# Tuning a minibinder against a Kocuria transposase

The target is an IS204/IS1001/IS1096/IS1165 transposase zinc-finger domain-containing protein from Kocuria, possibly just one domain of it.

Target sequence: MSHAICAPACALFDLPDVHVLAVERGPGSFTLVVETVPSLVGCPGCGVLATGHGRRKVLLHDLPCAGVPVRVVWRKRVHRCQEDTCEVTTFSQIHQLAAPRGKLTTRAISWAVTQLRSHDIAVSALADMLAGRLEHRLARRRPGH

Starting binder, 76 residues: NNFDLFEGLSDEEWIEVYEILKEQAEENGISVEDMQLAFIMYVLEQQGIDYDYTLEELKEMARKSVEYGEELAKQQ

Modelled complex:
């Protein structure tokens, strides 16, 4: 599948320090398998340069591409502290792709906040619908006919 | 399980989001928590996130998010 399917997917290909390893088209979503380029990394516990220690898969949701959901499988690098006295043994790579515990890419979060700031979306209309759903749920407890 | 869909926002951004949601909640005559819930559901829908959360889990996520943003705003 081509990296030129839509602008969000193409932008991920163009990000510095992000390597797209695979693009998989499923029945209703795109999945991008990525790695980020390593950098010199000091141990967060002692500051001594750490060594590589494999990868861990992290699932993220990114911006949709022409209405199609985009998932990102980040093969996140793990590092090892080599200092015998340090309480840290391993730790994961940090990169602007997503926050350490994040479920969305940083840009997907930024997009969401921008929607909220601009008031261009019908968030207030969604709030009205949610309020109506709560009322409908209560009304459905009434005896049926 | 302590899920936060917006993990990665700065403290300043959390305060801003809270203030906007508070204003919109007033405009819609609903709680800030319900407005936060609506925003979470909007993001999940627009980004096509296939989730297996109950309504109660989403409500708890919204409550915790509002509580965090409100606490940060009080420290300003």
């Amino acid at each position: 599948m081509s990296h030129a399917i839509c602008a969000p997917a193409c932008a991920l290909f163009d990000l510095p320090d992000v390597h797209v390893l695979a693009v998989e088209r499923g029945p209703g979503s795109f999945t991008l398998v990525v790695e980020t380029v390593p950098s010199l990394v000091g141990c967060p516990g002692c500051g001594v340069l750490a060594t590589g220690h494999g990868r861990r898969k992290v699932l993220l949701h990114d911006l949709p591409c022409a209405g199609v959901p985009v998932r990102v499988v980040w093969r996140k690098r793990v590092h090892r502290c080599q200092e015998d006295t340090c309480e840290v043994t391993t730790f994961s790579q940090i990169h602007q792709l997503a926050a350490p515990r994040g479920k969305l890419t940083t840009r997907a979060i930024s997009w969401a906040v921008t929607q909220l700031r601009s008031h261009d979306i019908a968030v207030s209309a969604l709030a009205d619908m949610l309020a109506g759903r709560l009322e409908h749920r209560l009304a459905r407890r009434r005896p049926g006919h | 399980n302590n899920f936060d869909l917006f993990e990665g926002l700065s403290d300043e951004e959390w305060i801003e989001v809270y203030e906007i949601l508070k204003e919109q909640a007033e405009e819609n005559g609903i709680s800030v928590e319900d407005m936060q819930l609506a925003f979470i559901m909007y993001v999940l829908e627009q980004q096509g996130i296939d989730y297996d959360y109950t309504l109660e889990e989403l409500k708890e996520m919204a409550r915790k998010s509002v509580e965090y943003g409100e606490e940060l705003a009080k420290q300003q």

The site centres on a helical stretch of the target carrying Trp111, Ala112, Leu116 and Arg117, flanked by loops and another helical region. All structures and binding effects here come from computation rather than measurement. A script chooses the substitutions, always in the binder, and each trial builds on the running best and is compared with it.

## Trial 1: Y42D

With Y42D in place, predicted binding rises. Tyr42, in the binder's second helix, rests against the target's Trp111, Gln115 and Leu126. The smaller aspartate instead meets Ile121 and Ala122, hydrogen bonding to the latter's backbone. The whole binder shifts, bringing its Asp34 and Leu37 onto the target's Met129, so the gain may owe as much to the new seating as to the bond. This becomes the running best.

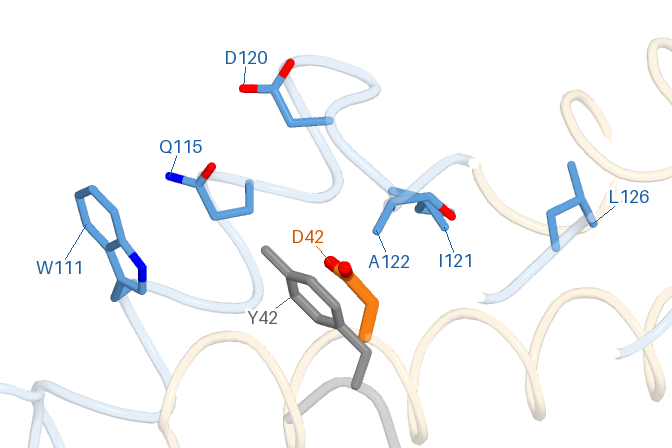
Y42D near the target's Trp111, Ile121 and Ala122, with the old side chain gray, the new one orange and target residues blue. In every panel, a dashed line is a polar contact in that particular model; the description keeps to bonds found in a majority of the models.

## Trial 2: E7D and G48E

The predicted verdict on E7D and G48E is worse binding. Glu7, in the binder's opening loop, touches the target's Arg101 and Gly102 and forms a salt bridge with the arginine. Aspartate, one carbon shorter, keeps only a contact with Arg101. Glu48 settles against the target's Pro69, while binder Asp52 loses its salt bridge to Arg142. The lost charge pairs may explain the drop, and neither substitution stays.

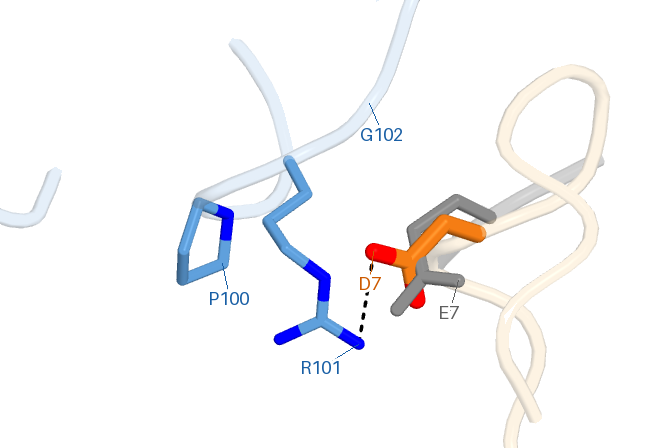
E7D beside the target's Pro100, Arg101 and Gly102.

## Trial 3: F6D and L58W

There is reason to expect that F6D and L58W make binding much weaker. Beforehand, the binder's loop residue Phe6 grazes the target's Ile109 and Ala112, and Leu58 in its third helix leans on Leu138. The variant cannot be placed reliably on the target. Charge beside a greasy patch or excess bulk could each be responsible, and both substitutions are dropped.

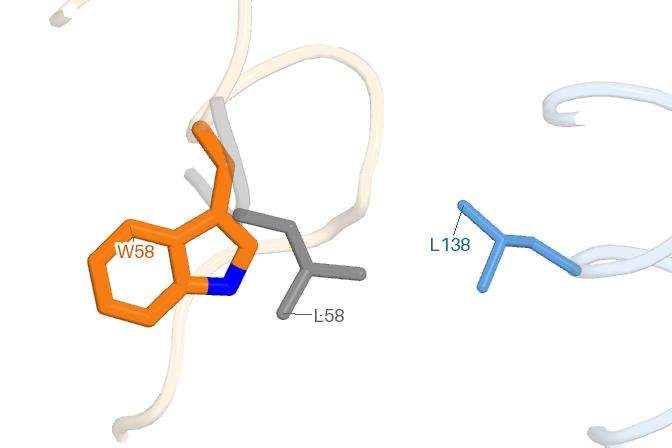
L58W near the target's Leu138, with the variant laid onto the earlier design's pose.

## Trial 4: F39W and E45Q

With F39W and E45Q, modelled binding falls sharply. In the binder's second helix, Phe39 lies on the target's Ala112 and Leu116, and Glu45 pairs with Arg137. Again no trustworthy binding position emerges. Tryptophan may be too large for its spot, and glutamine lacks the charge for a salt bridge, but the effects cannot be separated. The running best stands.

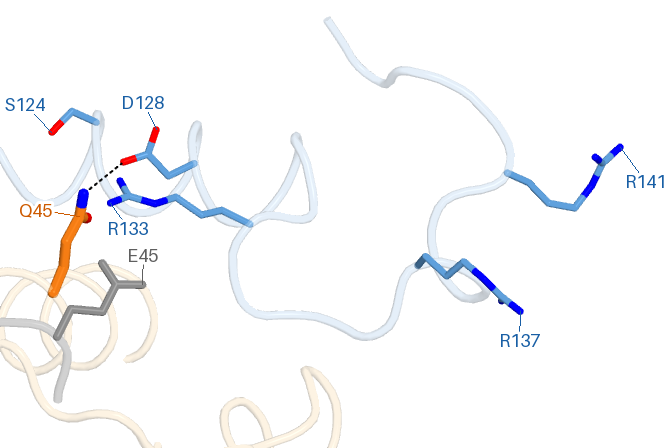
E45Q near the target's Arg133, Arg137 and Arg141.

## Trial 5: V17M and Y53E

For V17M and Y53E, the computed verdict is much worse binding. Position 17, in the binder's first helix, trades the target's Leu116 for Val113. Loop residue Tyr53 has a backbone hydrogen bond to the target's Arg142, whereas glutamate there only brushes Lys103. Binder Gln24 and Asp42 also lose His119 and Ile121, suggesting a wider disturbance. The pair is discarded.

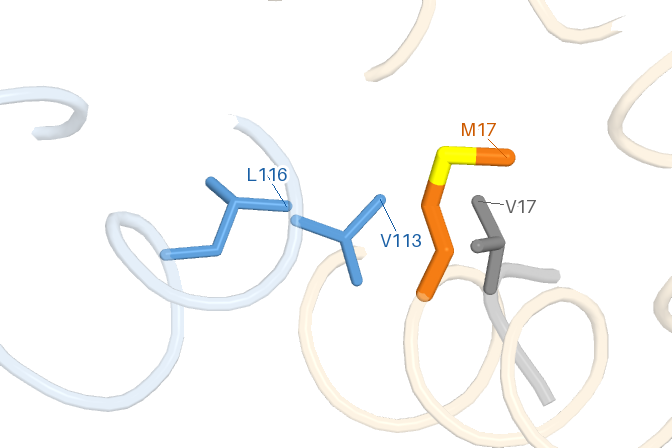
V17M beside the target's Val113 and Leu116.

## Trial 6: Q47L and Y51E

Q47L and Y51E are expected to strengthen binding. Gln47, in the binder's second helix, touches the target's Leu63 and Pro64 and hydrogen bonds to the backbone of Ala108. Leucine gives up that bond and nestles among Leu63, Leu104 and Trp111, a natural home for a hydrocarbon side chain.

Meanwhile, loop position 51 loses tyrosine's contact with the target's Leu138 and its hydrogen bond to Arg141, leaving glutamate barely within reach of a basic patch. Leucine looks the likelier contributor, though neither is tested alone. Both enter the running best.

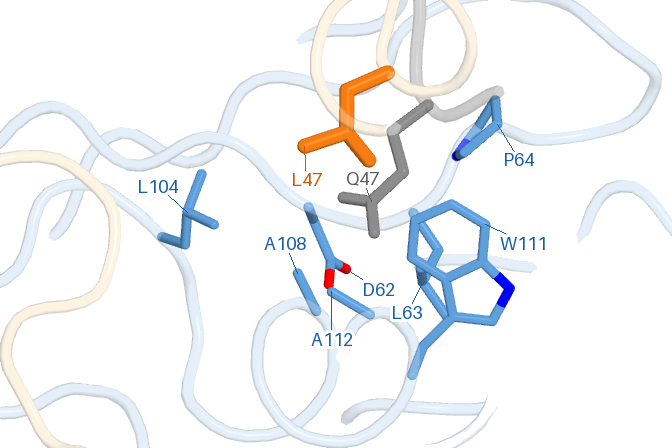
Q47L among the target's Leu63, Pro64, Leu104, Ala108 and Trp111.

## Trial 7: Q46K

With Q46K in place, predicted binding stays level. Glutamine and lysine both lie against the target's Trp111 from the binder's second helix. Either can offer its carbon chain to the ring, which may be why the added charge matters little. The running best keeps Gln46.

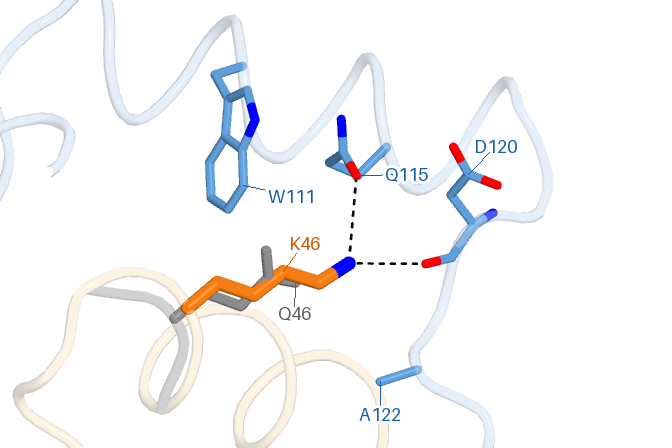
Q46K near the target's Trp111 and Gln115.

## Trial 8: L37I and F39S

Predicted binding comes out far worse for L37I and F39S, both in the binder's second helix. Ile37 holds the target's Met129 but loses leucine's contact with Leu134. Phe39 spans Ala112, Leu116 and Ile121, while small, polar serine hardly reaches the surface. Leaving that hydrophobic patch unfilled is a plausible cost. Neither substitution is kept.

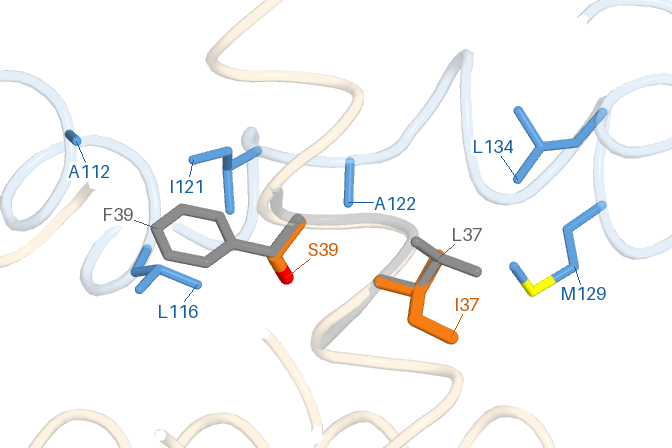
F39S and L37I with the target's Ala112, Leu116, Ile121, Met129 and Leu134.

## Trial 9: E7Q and E13I

E7Q and E13I are expected to leave binding neither stronger nor weaker. The binder's Gln7 keeps the target's Gly102 but loses the Arg101 salt bridge. In the first helix, Glu13 scarcely touches Arg117, whereas isoleucine finds Val113. Binder Asp34 gains a salt bridge to Arg133, and some contacts with Leu134 and Leu138 disappear. Gains and losses may cancel, and the running best is unchanged.

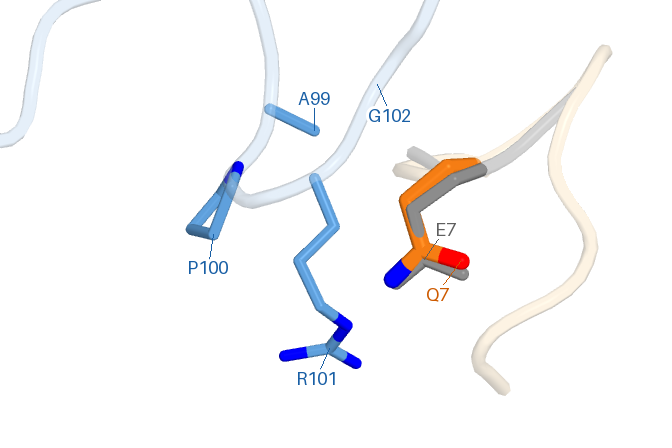
E7Q beside the target's Arg101 and Gly102.

## Trial 10: D4A and E45G

With D4A and E45G, computed binding holds steady. Alanine in the binder's opening loop touches the target's Lys103 just as aspartate does. By now Glu45 only skims the target's Ser124 and Arg137, so glycine, which makes no lasting contact, has little to lose. Neither acid seems essential here, but the substitutions are not adopted.

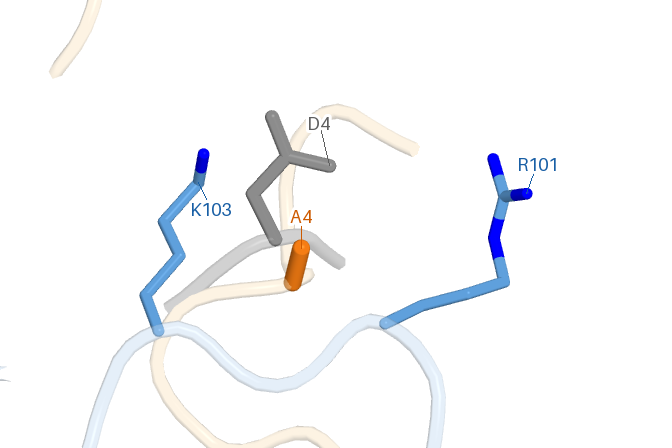
D4A near the target's Arg101 and Lys103.

## Trial 11: I20H and L37A

The modelled verdict on I20H and L37A is much worse binding. Ile20, in the binder's first helix, covers the target's Leu116 and Arg117. Histidine keeps Leu116 and adds a hydrogen bond to its backbone, but loses Arg117. Ala37 retains Met129 without reaching Leu134. One new bond apparently cannot make up for less hydrophobic packing, and both are set aside.

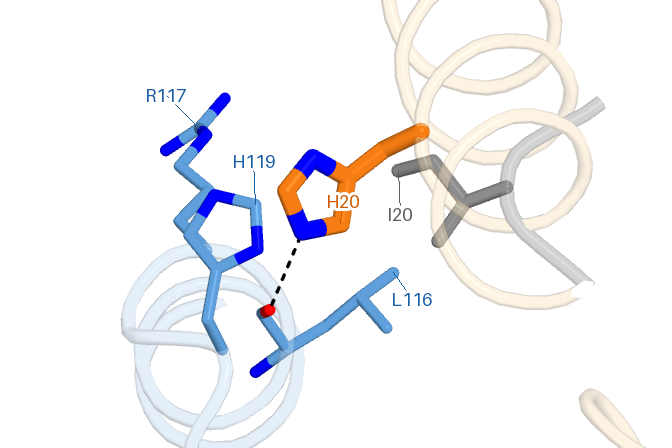
I20H beside the target's Leu116, Arg117 and His119.

## Trial 12: F39L and I49S

There is reason to expect weaker binding from F39L and I49S. The binder's Leu39 holds the target's Leu116 and Ile121 but misses Ala112. In the loop after the second helix, Ser49 keeps isoleucine's contact with the target's His61 and adds a hydrogen bond. The drop is milder than in trial 8, perhaps because leucine fills more of phenylalanine's space than serine does. The running best stays.

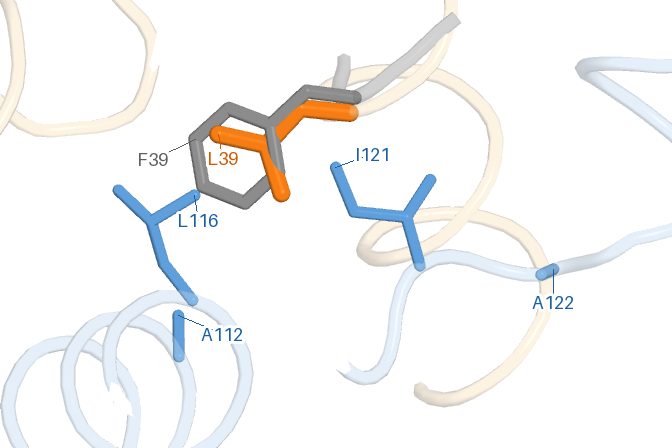
F39L facing the target's Ala112, Leu116 and Ile121.

## Trial 13: N2P and D42Y

With N2P and D42Y in place, predicted binding rises. Binder position 2 makes no stable target contact as either residue. Position 42 surrenders aspartate's hydrogen bond to the target's Ala122, but tyrosine covers Trp111, Gln115, Ile121 and Ala122. Binder Gln24 gains a hydrogen bond to the backbone of Leu116, and Asp50 a salt bridge to Arg71.

This reverses trial 1, yet the ring now reaches Ile121 and Ala122, which the original tyrosine did not. The best residue here probably depends on how the binder sits, although proline may contribute indirectly. Both join the running best.

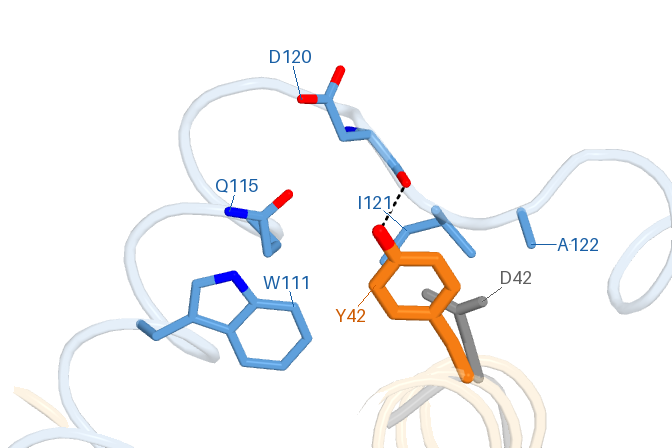
D42Y among the target's Trp111, Gln115, Ile121 and Ala122.

## Trial 14: E7Y and F39A

For E7Y and F39A, the prediction is far worse binding. The binder's Tyr7 lies on the target's Pro100 and Arg101 with no salt bridge, and Ala39 only grazes Leu116 and Ile121. Since trial 9 tolerates losing that bridge, the missing ring at position 39 is the stronger suspect. Neither is carried forward.

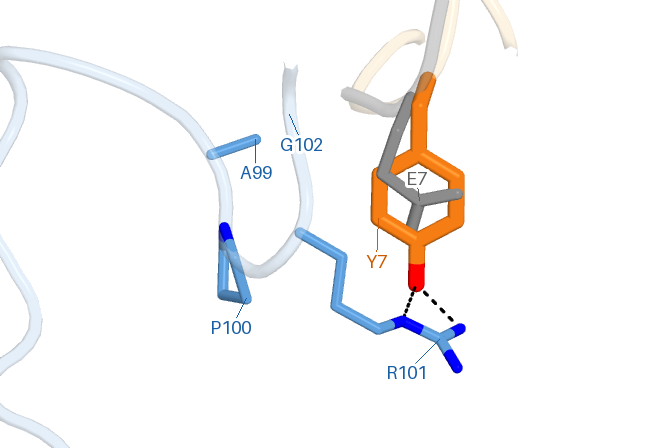
E7Y beside the target's Pro100, Arg101 and Gly102.

## Trial 15: Y42I and D50E

Y42I and D50E are expected to weaken binding. The binder's Ile42 abandons tyrosine's contacts and sits loosely near the target's Leu126 and Met129, while Phe39 loses Ile121. In the following loop, Glu50 fails to keep aspartate's salt bridge to the target's Arg71. Hydrophobicity alone at position 42, or charge alone at 50, seems insufficient without the geometry to match. The running best holds.

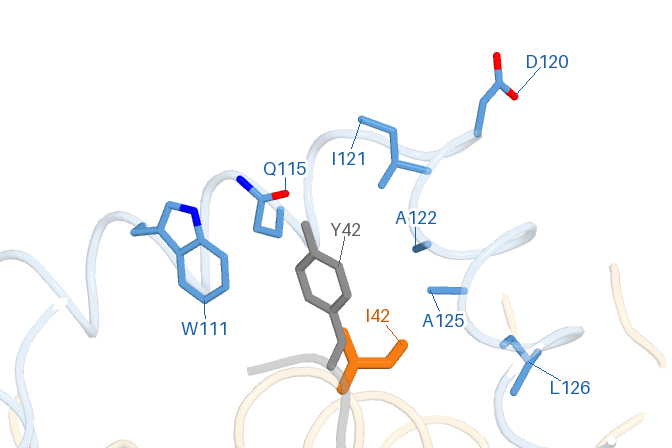
Y42I near the target's Trp111, Ile121, Ala122 and Leu126.

## Trial 16: L5E and D34M

With L5E and D34M, modelled binding drops steeply. Leu5, in the binder's opening loop, rests on the target's Leu104, which glutamate barely reaches. Position 34, in the second helix, moves from the target's Met129 to Leu130. The binder shifts, separating its Leu47 from Trp111 and Asp50 from Arg71. Replacing a greasy anchor with a charge may unseat it, though methionine could too. Both are dropped.

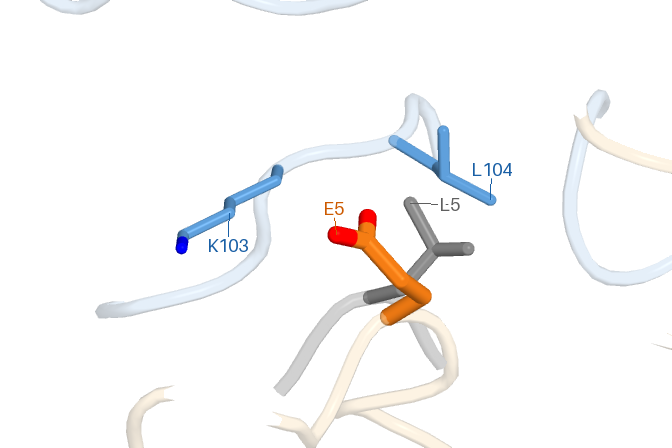
L5E beside the target's Lys103 and Leu104.

## Trial 17: F39Q and E51M

The computed verdict on F39Q and E51M is much worse binding. The binder's Gln39 touches the target's Leu116 and Ile121 but loses Ala112, putting a polar amide on a hydrophobic patch. Met51 trades the hydrogen bond that glutamate now makes to His61 for a contact with Arg141, and binder Asp50 loses Arg71. Either substitution could account for the decline, and neither stays.

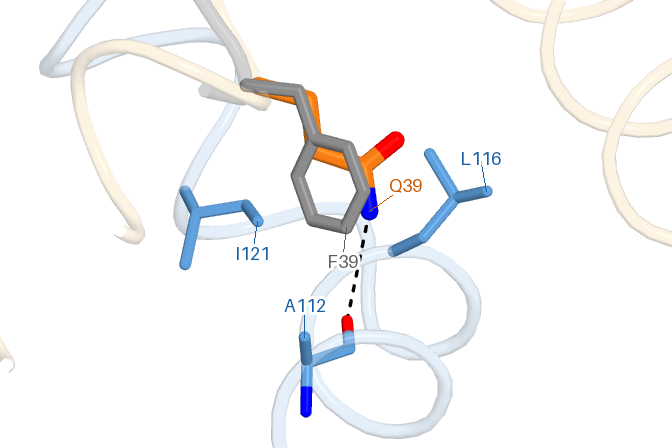
F39Q facing the target's Ala112, Leu116 and Ile121.

## What this target wants

The overall best is the design from trial 13, predicted to bind far better than the start, with a confidently modelled interface. It carries N2P, Q47L and Y51E, with position 42 back at tyrosine.

Final sequence: NPFDLFEGLSDEEWIEVYEILKEQAEENGISVEDMQLAFIMYVLEQLGIDEDYTLEELKEMARKSVEYGEELAKQQ

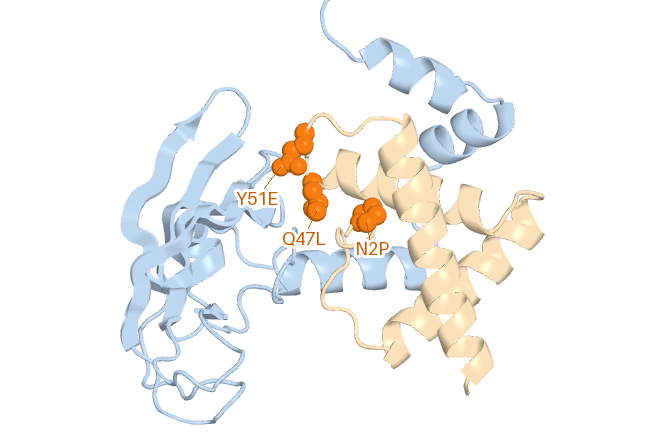
The final complex, with the target pale blue, the binder pale orange and side chains that differ from the start as orange spheres.

The predictions favor a hydrophobic centre. The binder's Phe39 covers the target's Ala112, Leu116 and Ile121, with Val17, Ile20 and Leu21 also gathered on Leu116. Every replacement of Phe39 fares worse, although each comes with a second substitution. Leucine suits binder position 47, among the target's Leu63, Leu104 and Trp111, and also positions 5 and 37, against Leu104 and Met129. Position 42 does best when it reaches Ile121 and Ala122, which tyrosine achieves in the final setting while also covering Trp111.

Around the edge, the favored design pairs binder Glu7, Glu16 and Asp50 with the target's Arg101, Arg117 and Arg71, and hydrogen bonds Glu51 to His61. Binder positions 4, 45 and 46 appear more forgiving. The predictions argue against shrinking or enlarging Phe39, putting polar side chains in place of hydrophobic anchors, and assuming that aspartate and glutamate are interchangeable in a salt bridge.